Mutants of a helical minibinder against an Acetobacteraceae DUF4142 domain-containing protein

The target was a DUF4142 domain-containing protein from Acetobacteraceae, modelled with this sequence: MTVSYLRLCLSAGLLAGLAACNAPDAPPAPALPSVASTYKLTTADAAFIQQIDEMDQTQIAIATLAATHSNSDVIKAFASTVQADHTTNQKAVAKIASDGNLTVAAKIDAADQEHVDSFSHLYGAAFDRMFLRDVVSTRTADLTKAITTAKASGGTADVKTLASDTDKMLTDHTSRAHDLMGDRTISHHAKHKRSR

The starting design was a 66-residue minibinder: GAEARRQARIREIRFFLRVVNELIREVDAAARASDGTGAEEREAARRDLLRQRRGLRRYLQQSLAA

Here is the predicted structure of the unmutated complex.
């Protein structure tokens, strides 16, 4: 699509229609376009920010469980940080989506919901161990490639910034999760960090 | 589709069961290495892990039956 003139396709009808259709079980859709934005996201950037939004929603849902499922103040504090950081990241996605006239999904997909639901069965040390492993495994090969590509080739500064901020966030969370894994094998007995 | 989601759920539950079983083995290993101190706490932890394992096994059976 030659979009330079279609950047002026600011017809409220499209955005209003999408907002009304997308929120049966969710807060009102953030469908209102930025007054300053006439720009549409490239297909690649739209796919990227939707992938990041899916990851952010999934991690928020899991981290929220720690308040009632963990018995460790250290894990609860870390999960609170994970939740807050992904919420900040989700807000950045929402701004990019709004600026680019894209409506992001109100709910995570069913497979990610099955992943979240599995966590609801775990408590105490079992929850803590699986939560830390989940934080580390969030950076899949596909996600790593998507972040690397968006850092290099994102169509706007905001998409590149999102990619860079997401990369730093996941790196920090992974590092802290590894540190906590070394300290928290089973809480009743000290265990040495396993060397490999 | 729906069958792919069911299969993904079964794989997830089995992975979570491995984590619970790891913790049970660690509790049992700690019990064997102990001079008897902390036995009540270890037995309580073990009972709790077994309860969680039973819950995951029920969830697995429901998913297999679907």
């Amino acid at each position: 699509m030659t979009v330079s003139y279609l950047r002026l396709c600011l017809s409220a009808g499209l955005l209003a229609g999408l907002a009304a259709c997308n929120a049966p079980d969710a807060p009102p859709a953030p469908a209102l376009p930025s007054v300053a934005s006439t720009y549409k996201l490239t297909t690649a950037d739209a796919a990227f920010i939707q992938q990041i939004d899916e990851m952010d929603q999934t991690q928020i849902a899991i981290a929220t469980l720690a308040a009632t499922h963990s018995n460790s103040d250290v894990i609860k504090a870390f999960a609170s940080t994970v939740q807050a950081d992904h919420t900040t990241n989700q807000k950045a996605v929402a701004k990019i989506a709004s600026d680019g006239n894209l409506t992001v999904a109100a709910k995570i997909d069913a497979a990610d919901q099955e992943h979240v639901d599995s966590f609801s069965h775990l408590y105490g040390a079992a929850f803590d161990r699986m939560f830390l492993r989940d934080v580390v495994s969030t950076r899949t090969a596909d996600l790593t490639k998507a972040i690397t590509t968006a850092k290099a080739s994102g169509g706007t500064a905001d998409v590149k910034t999102l990619a860079s901020d997401t990369d730093k966030m996941l790196t920090d969370h992974t590092s802290r999760a590894h540190d906590l894994m070394g300290d928290r094998t089973i809480s009743h007995h000290a265990k040495h960090k396993r060397s490999r | 589709g729906a069958e792919a989601r069911r299969q993904a759920r079964i794989r997830e539950i089995r992975f979570f069961l491995r984590v619970v079983n790891e913790l049970i083995r660690e509790v049992d290993a700690a019990a064997r290495a102990s001079d008897g101190t902390g036995a009540e706490e270890r037995e309580a932890a073990r009972r709790d892990l077994l309860r969680q394992r039973r819950g995951l096994r029920r969830y697995l059976q429901q998913s297999l039956a679907a």

The site ran from target A110 to R133, across two helical segments and the loop between them. On binder helix 1, R5, R9 and E12 met target A110, E114 and H115, respectively. Binder F15, F16, V19 and L23 covered a largely nonpolar patch that included target F119, L122, A126 and M130, while binder E22 and E26 formed salt bridges at the basic end of the site, around target R129. From binder helix 2, Q52, L56 and Y59 rested against target H121 or Y123. All structures were computed, and the binding outcomes reflect assessments of those predicted interfaces rather than measurements. Each mutant was built on and compared with the current lead, initially the starting design, and all mutations refer to the binder.

E26Q was predicted to be severely damaging. Binder E26 had formed a salt bridge with target R129, and with glutamine the binder could no longer be placed reliably. The two side chains are similar in size, which suggests that the negative charge was what mattered.

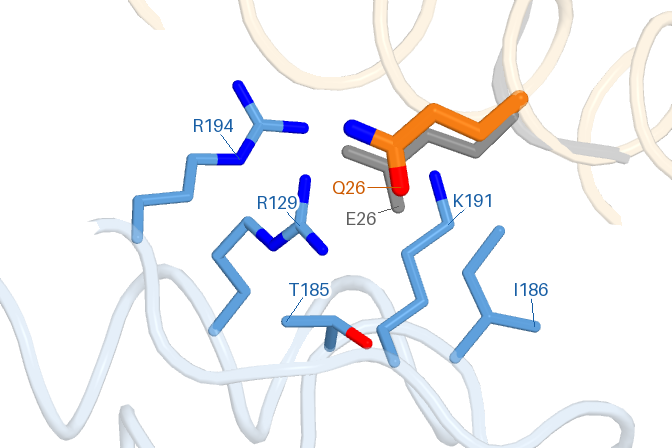
E26Q overlaid on the earlier pose near target R129, with the old side chain in gray, the new one in orange and target residues in blue. Throughout, dashed lines are the polar contacts of just the one model drawn; the discussion ignores those that don't recur across predictions.

L23D was predicted to destabilize the complex greatly. The leucine had rested against target A125, A126 and R129, whereas the mutant had no dependable binding mode. Despite the nearby arginine, a short, charged side chain was probably a poor match for the alanine surface.

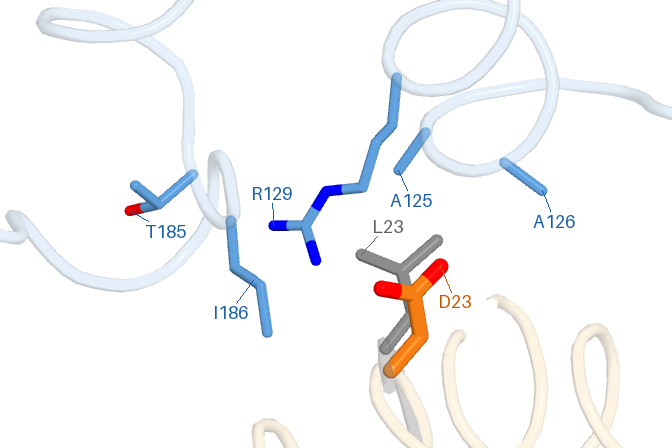
L23D overlaid on the earlier pose, beside target A125, A126 and R129.

The triple mutant R5M/L23F/R42H was also predicted to be highly damaging. The binder adopted a different pose, with its F23 against target R7 and L10. Binder M5 lost the arginine's contact with target A110, and binder H42 lost a marginal one with target H189. No single mutation could be assigned the blame.

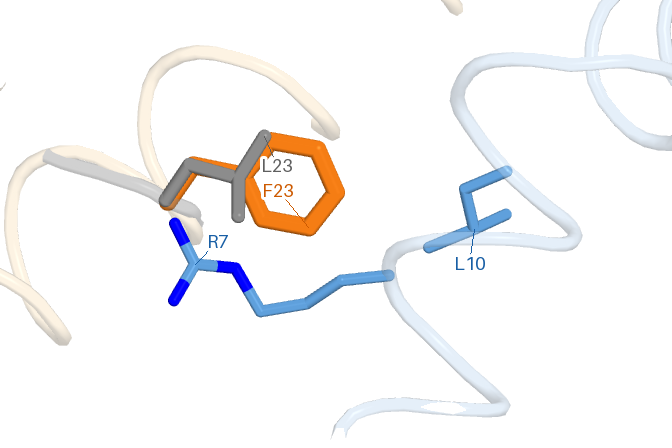
L23F near target R7 and L10, with the old binder overlaid on the new pose.

R9G was predicted to destabilize the complex. The arginine had both packed against target E114 and formed a salt bridge with it, while glycine only grazed that residue. The lost charge pair was a likely cause, and glycine's low helix propensity may have added to the cost.

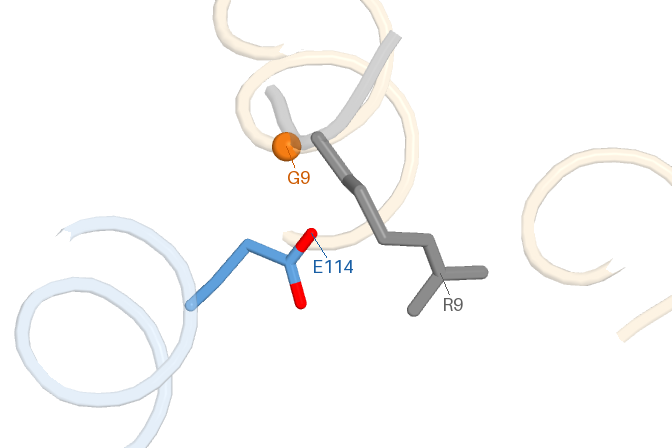
R9G beside target E114.

For F16Y, the prediction was a large destabilization. Binder F16 had sat among target S118, F119, L122 and M130, and the tyrosine mutant gave no trustworthy pose. This mostly nonpolar pocket may have lacked the room or a hydrogen-bond partner for a hydroxyl at the tip of a rigid ring.

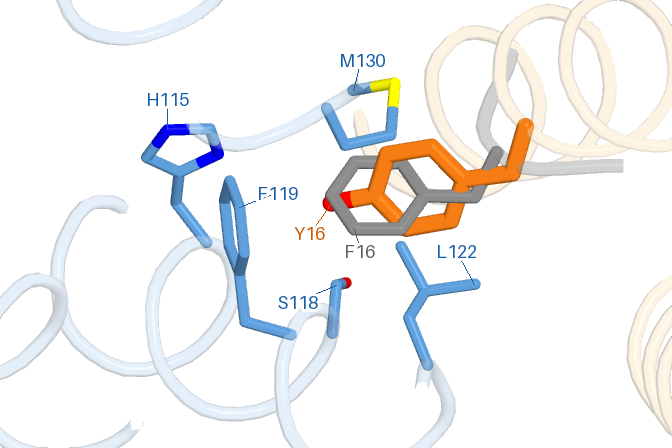
F16Y among target H115, S118, F119, L122 and M130.

I13L/L23F/V27M was predicted to be strongly damaging. Binder I13 and V27 had only brushed target S118 and I186, respectively, whereas binder L23 had been well seated, and the mutant's placement was uncertain. Crowding by phenylalanine could explain both mutants containing L23F, but that mutation was never tested alone.

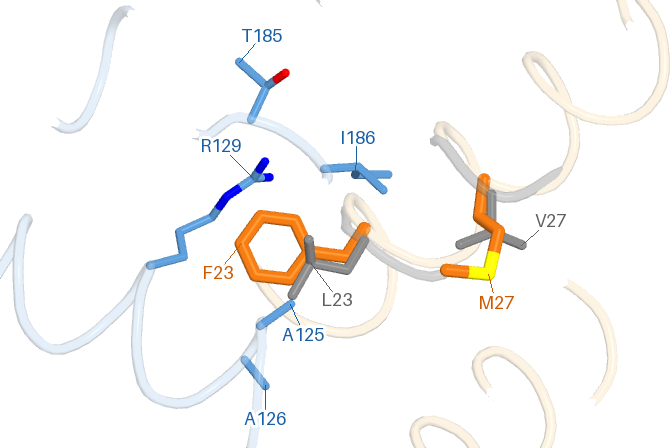
L23F and V27M overlaid on the earlier pose, near target A125, A126, R129 and I186.

F16K was predicted to be damaging, though less so than F16Y. Lysine kept the packing against target S118, L122 and M130 and added a hydrogen bond to S118, but lost contact with target F119. Its flexible aliphatic stem probably replaced part of the ring, at the price of bringing a charge into a nonpolar pocket.

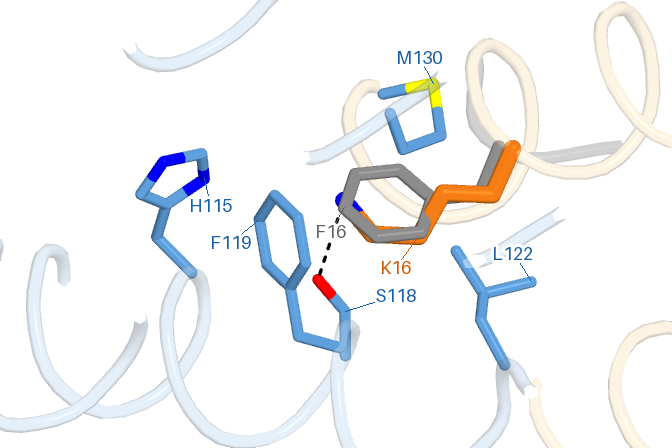
F16K with target S118, F119, L122 and M130 around it.

E22G was predicted to be advantageous, and this mutant became the current lead. Glycine gave up the salt bridges to target R129 and R133 and made no lasting contact of its own. However, the pose shifted: binder R5 reached target A111, binder E12 gained a hydrogen bond to target S118, and binder F15 packed against target R133. The benefit seems to have come from this reseating.

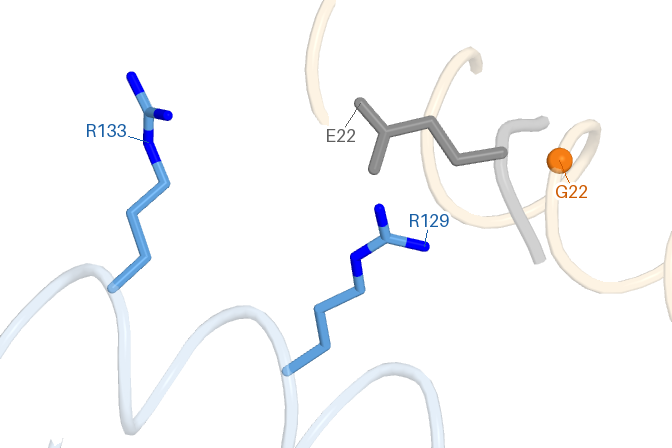
E22G next to target R129 and R133.

On the E22G background, E12Q was predicted to destabilize the complex sharply. The glutamate had hydrogen-bonded to target H115 and S118 and packed against H115, and no reliable pose remained without it. Since glutamine can also form hydrogen bonds, the result pointed to a need for the carboxylate itself.

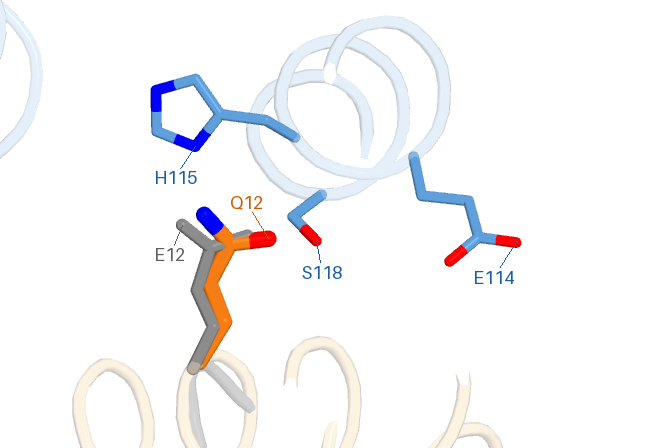
E12Q overlaid on the earlier pose, near target E114, H115 and S118.

E12L was likewise predicted to be very damaging. Leucine could not replace the hydrogen bonds to target H115 and S118, and the binder's position again became uncertain. Nonpolar bulk was apparently no substitute for the acid.

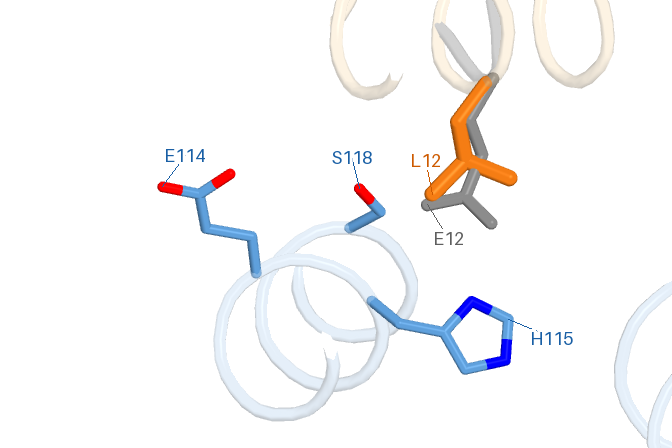
E12L overlaid on the earlier pose, facing target E114, H115 and S118.

E43R was predicted to be tolerated, with essentially no change, and was not kept. Neither side chain at this helix 2 position made a consistent contact with the target, which probably explains why reversing the charge mattered so little.

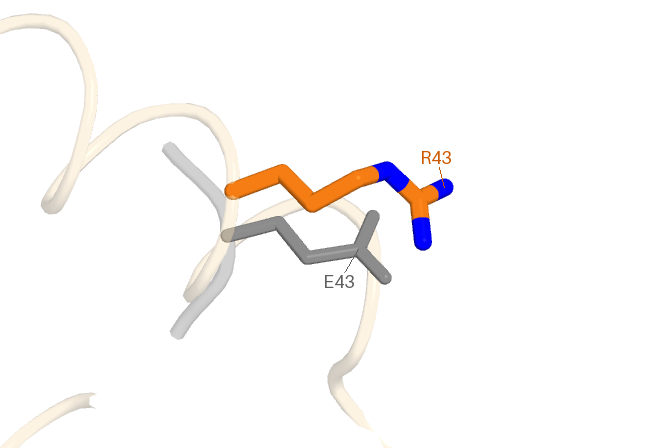
E43R, with no target residue close enough to be drawn.

F16M was predicted to stabilize the complex substantially, making F16M/E22G the current lead. Methionine touched the same target residues as phenylalanine (S118, F119, L122 and M130), and binder V19 lost its contact with target M130, so the contacts alone did not explain the gain. One reading, consistent with the tyrosine and lysine mutants, is that the pocket favored a side chain that was both flexible and nonpolar.

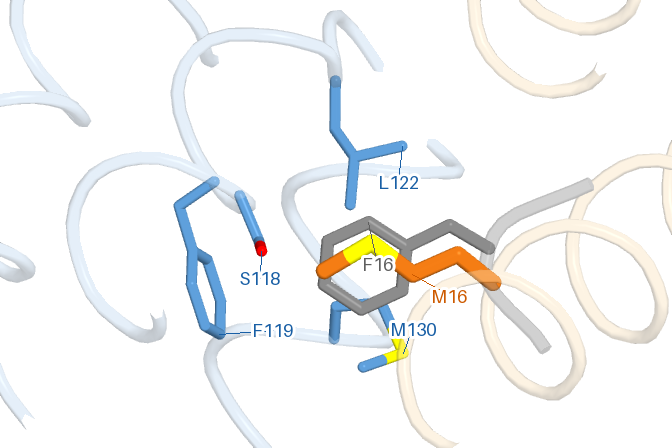
F16M among target S118, F119, L122 and M130.

When E43R was repeated on this background, it was again predicted to be neutral. The position still made no sustained contact with the target, and the current lead retained its glutamate.

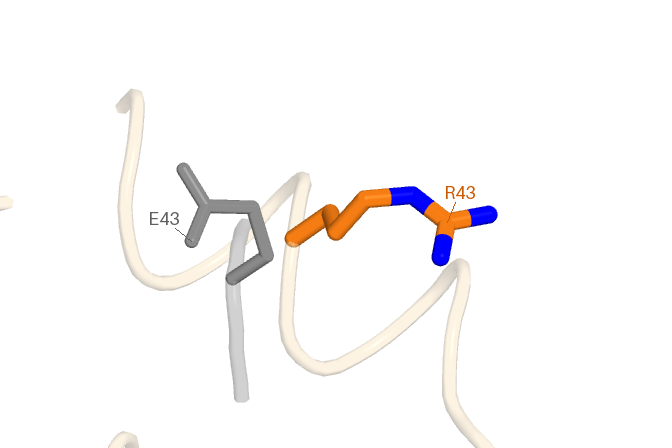
E43R in the F16M/E22G background, with no target residue near enough to show.

G22E/A44V/Q52S was predicted to be advantageous, and all three mutations entered the current lead. The restored binder E22 formed a salt bridge with target R129, and binder V44 lightly touched target N71, where alanine had made no regular contact. Binder S52 kept the hydrogen bond to the backbone of target Y123 but lost the glutamine's packing against target L122 and Y123. Meanwhile, binder D48 gained a hydrogen bond to target N71 and packed against target Y123 and G124. The smaller serine may have let helix 2 settle against the loop, although the individual contributions were not separated.

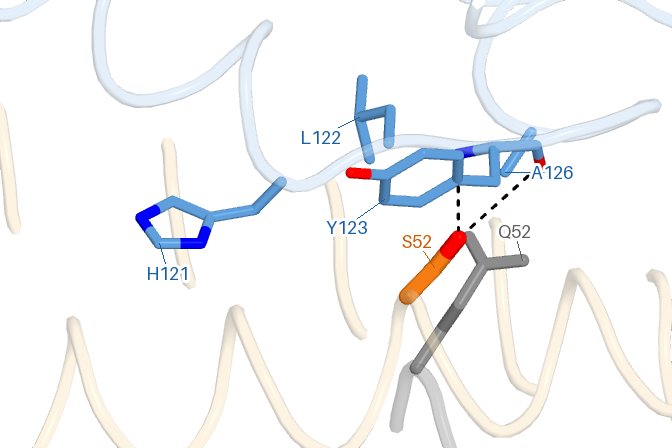
Q52S near target H121, L122, Y123 and A126.

M16F/V44A/Y59W was predicted to be tolerated, with little net effect, and was not carried forward. Binder F16 occupied the same pocket as methionine, and binder A44 lost the light touch on target N71. Binder W59 stayed against target H121 and exchanged the tyrosine's packing against target D117 and S118 for a hydrogen bond to S118. Binder V19 moved from target R129 to M130, and binder S52 reached target L122. Given the earlier advantage of methionine, either the other mutations compensated or that advantage depended on the background.

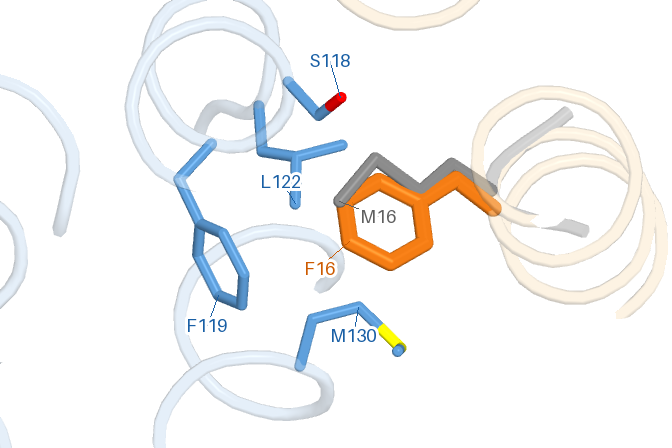
M16F among target S118, F119, L122 and M130.

The best design overall was F16M/A44V/Q52S, which had a confidently modelled interface and was predicted to bind far better than the start: GAEARRQARIREIRFMLRVVNELIREVDAAARASDGTGAEEREVARRDLLRSRRGLRRYLQQSLAA

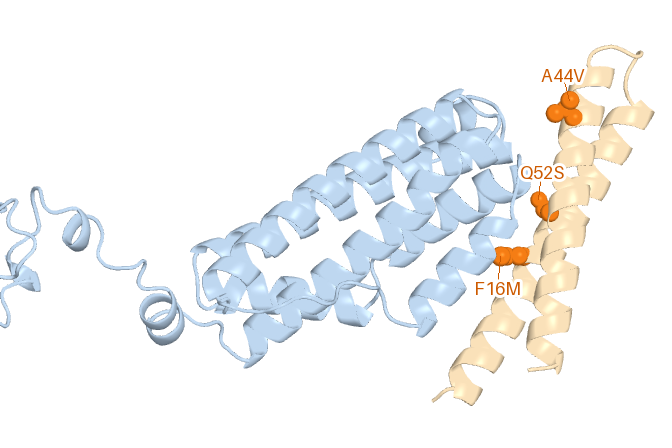
The final complex, with the target in pale blue, the binder in pale orange and side chains that differ from the start as orange spheres.

Taken together, the predictions favored a binder whose helix 1 had a nonpolar center flanked by charges matched to the target. At the center, they preferred methionine at binder position 16, against target S118, F119, L122 and M130, with phenylalanine as a workable alternative, and leucine at binder position 23, against target A125 and A126. On the flanks, they favored binder R9 for target E114, binder E12 for target H115 and S118, and binder E26, which paired with target R129 in the starting pose. Binder E22 made that pairing in the final design, but had been dispensable earlier. On helix 2, the favored arrangement placed binder D48, R51 and a small polar residue at 52 along target Y123, with binder L56 and an aromatic residue at 59 against target H121, although none of these was tested alone. The predictions argued against removing the charges at binder positions 9, 12 and 26, placing tyrosine or lysine at 16, and placing aspartate or, less certainly, phenylalanine at 23.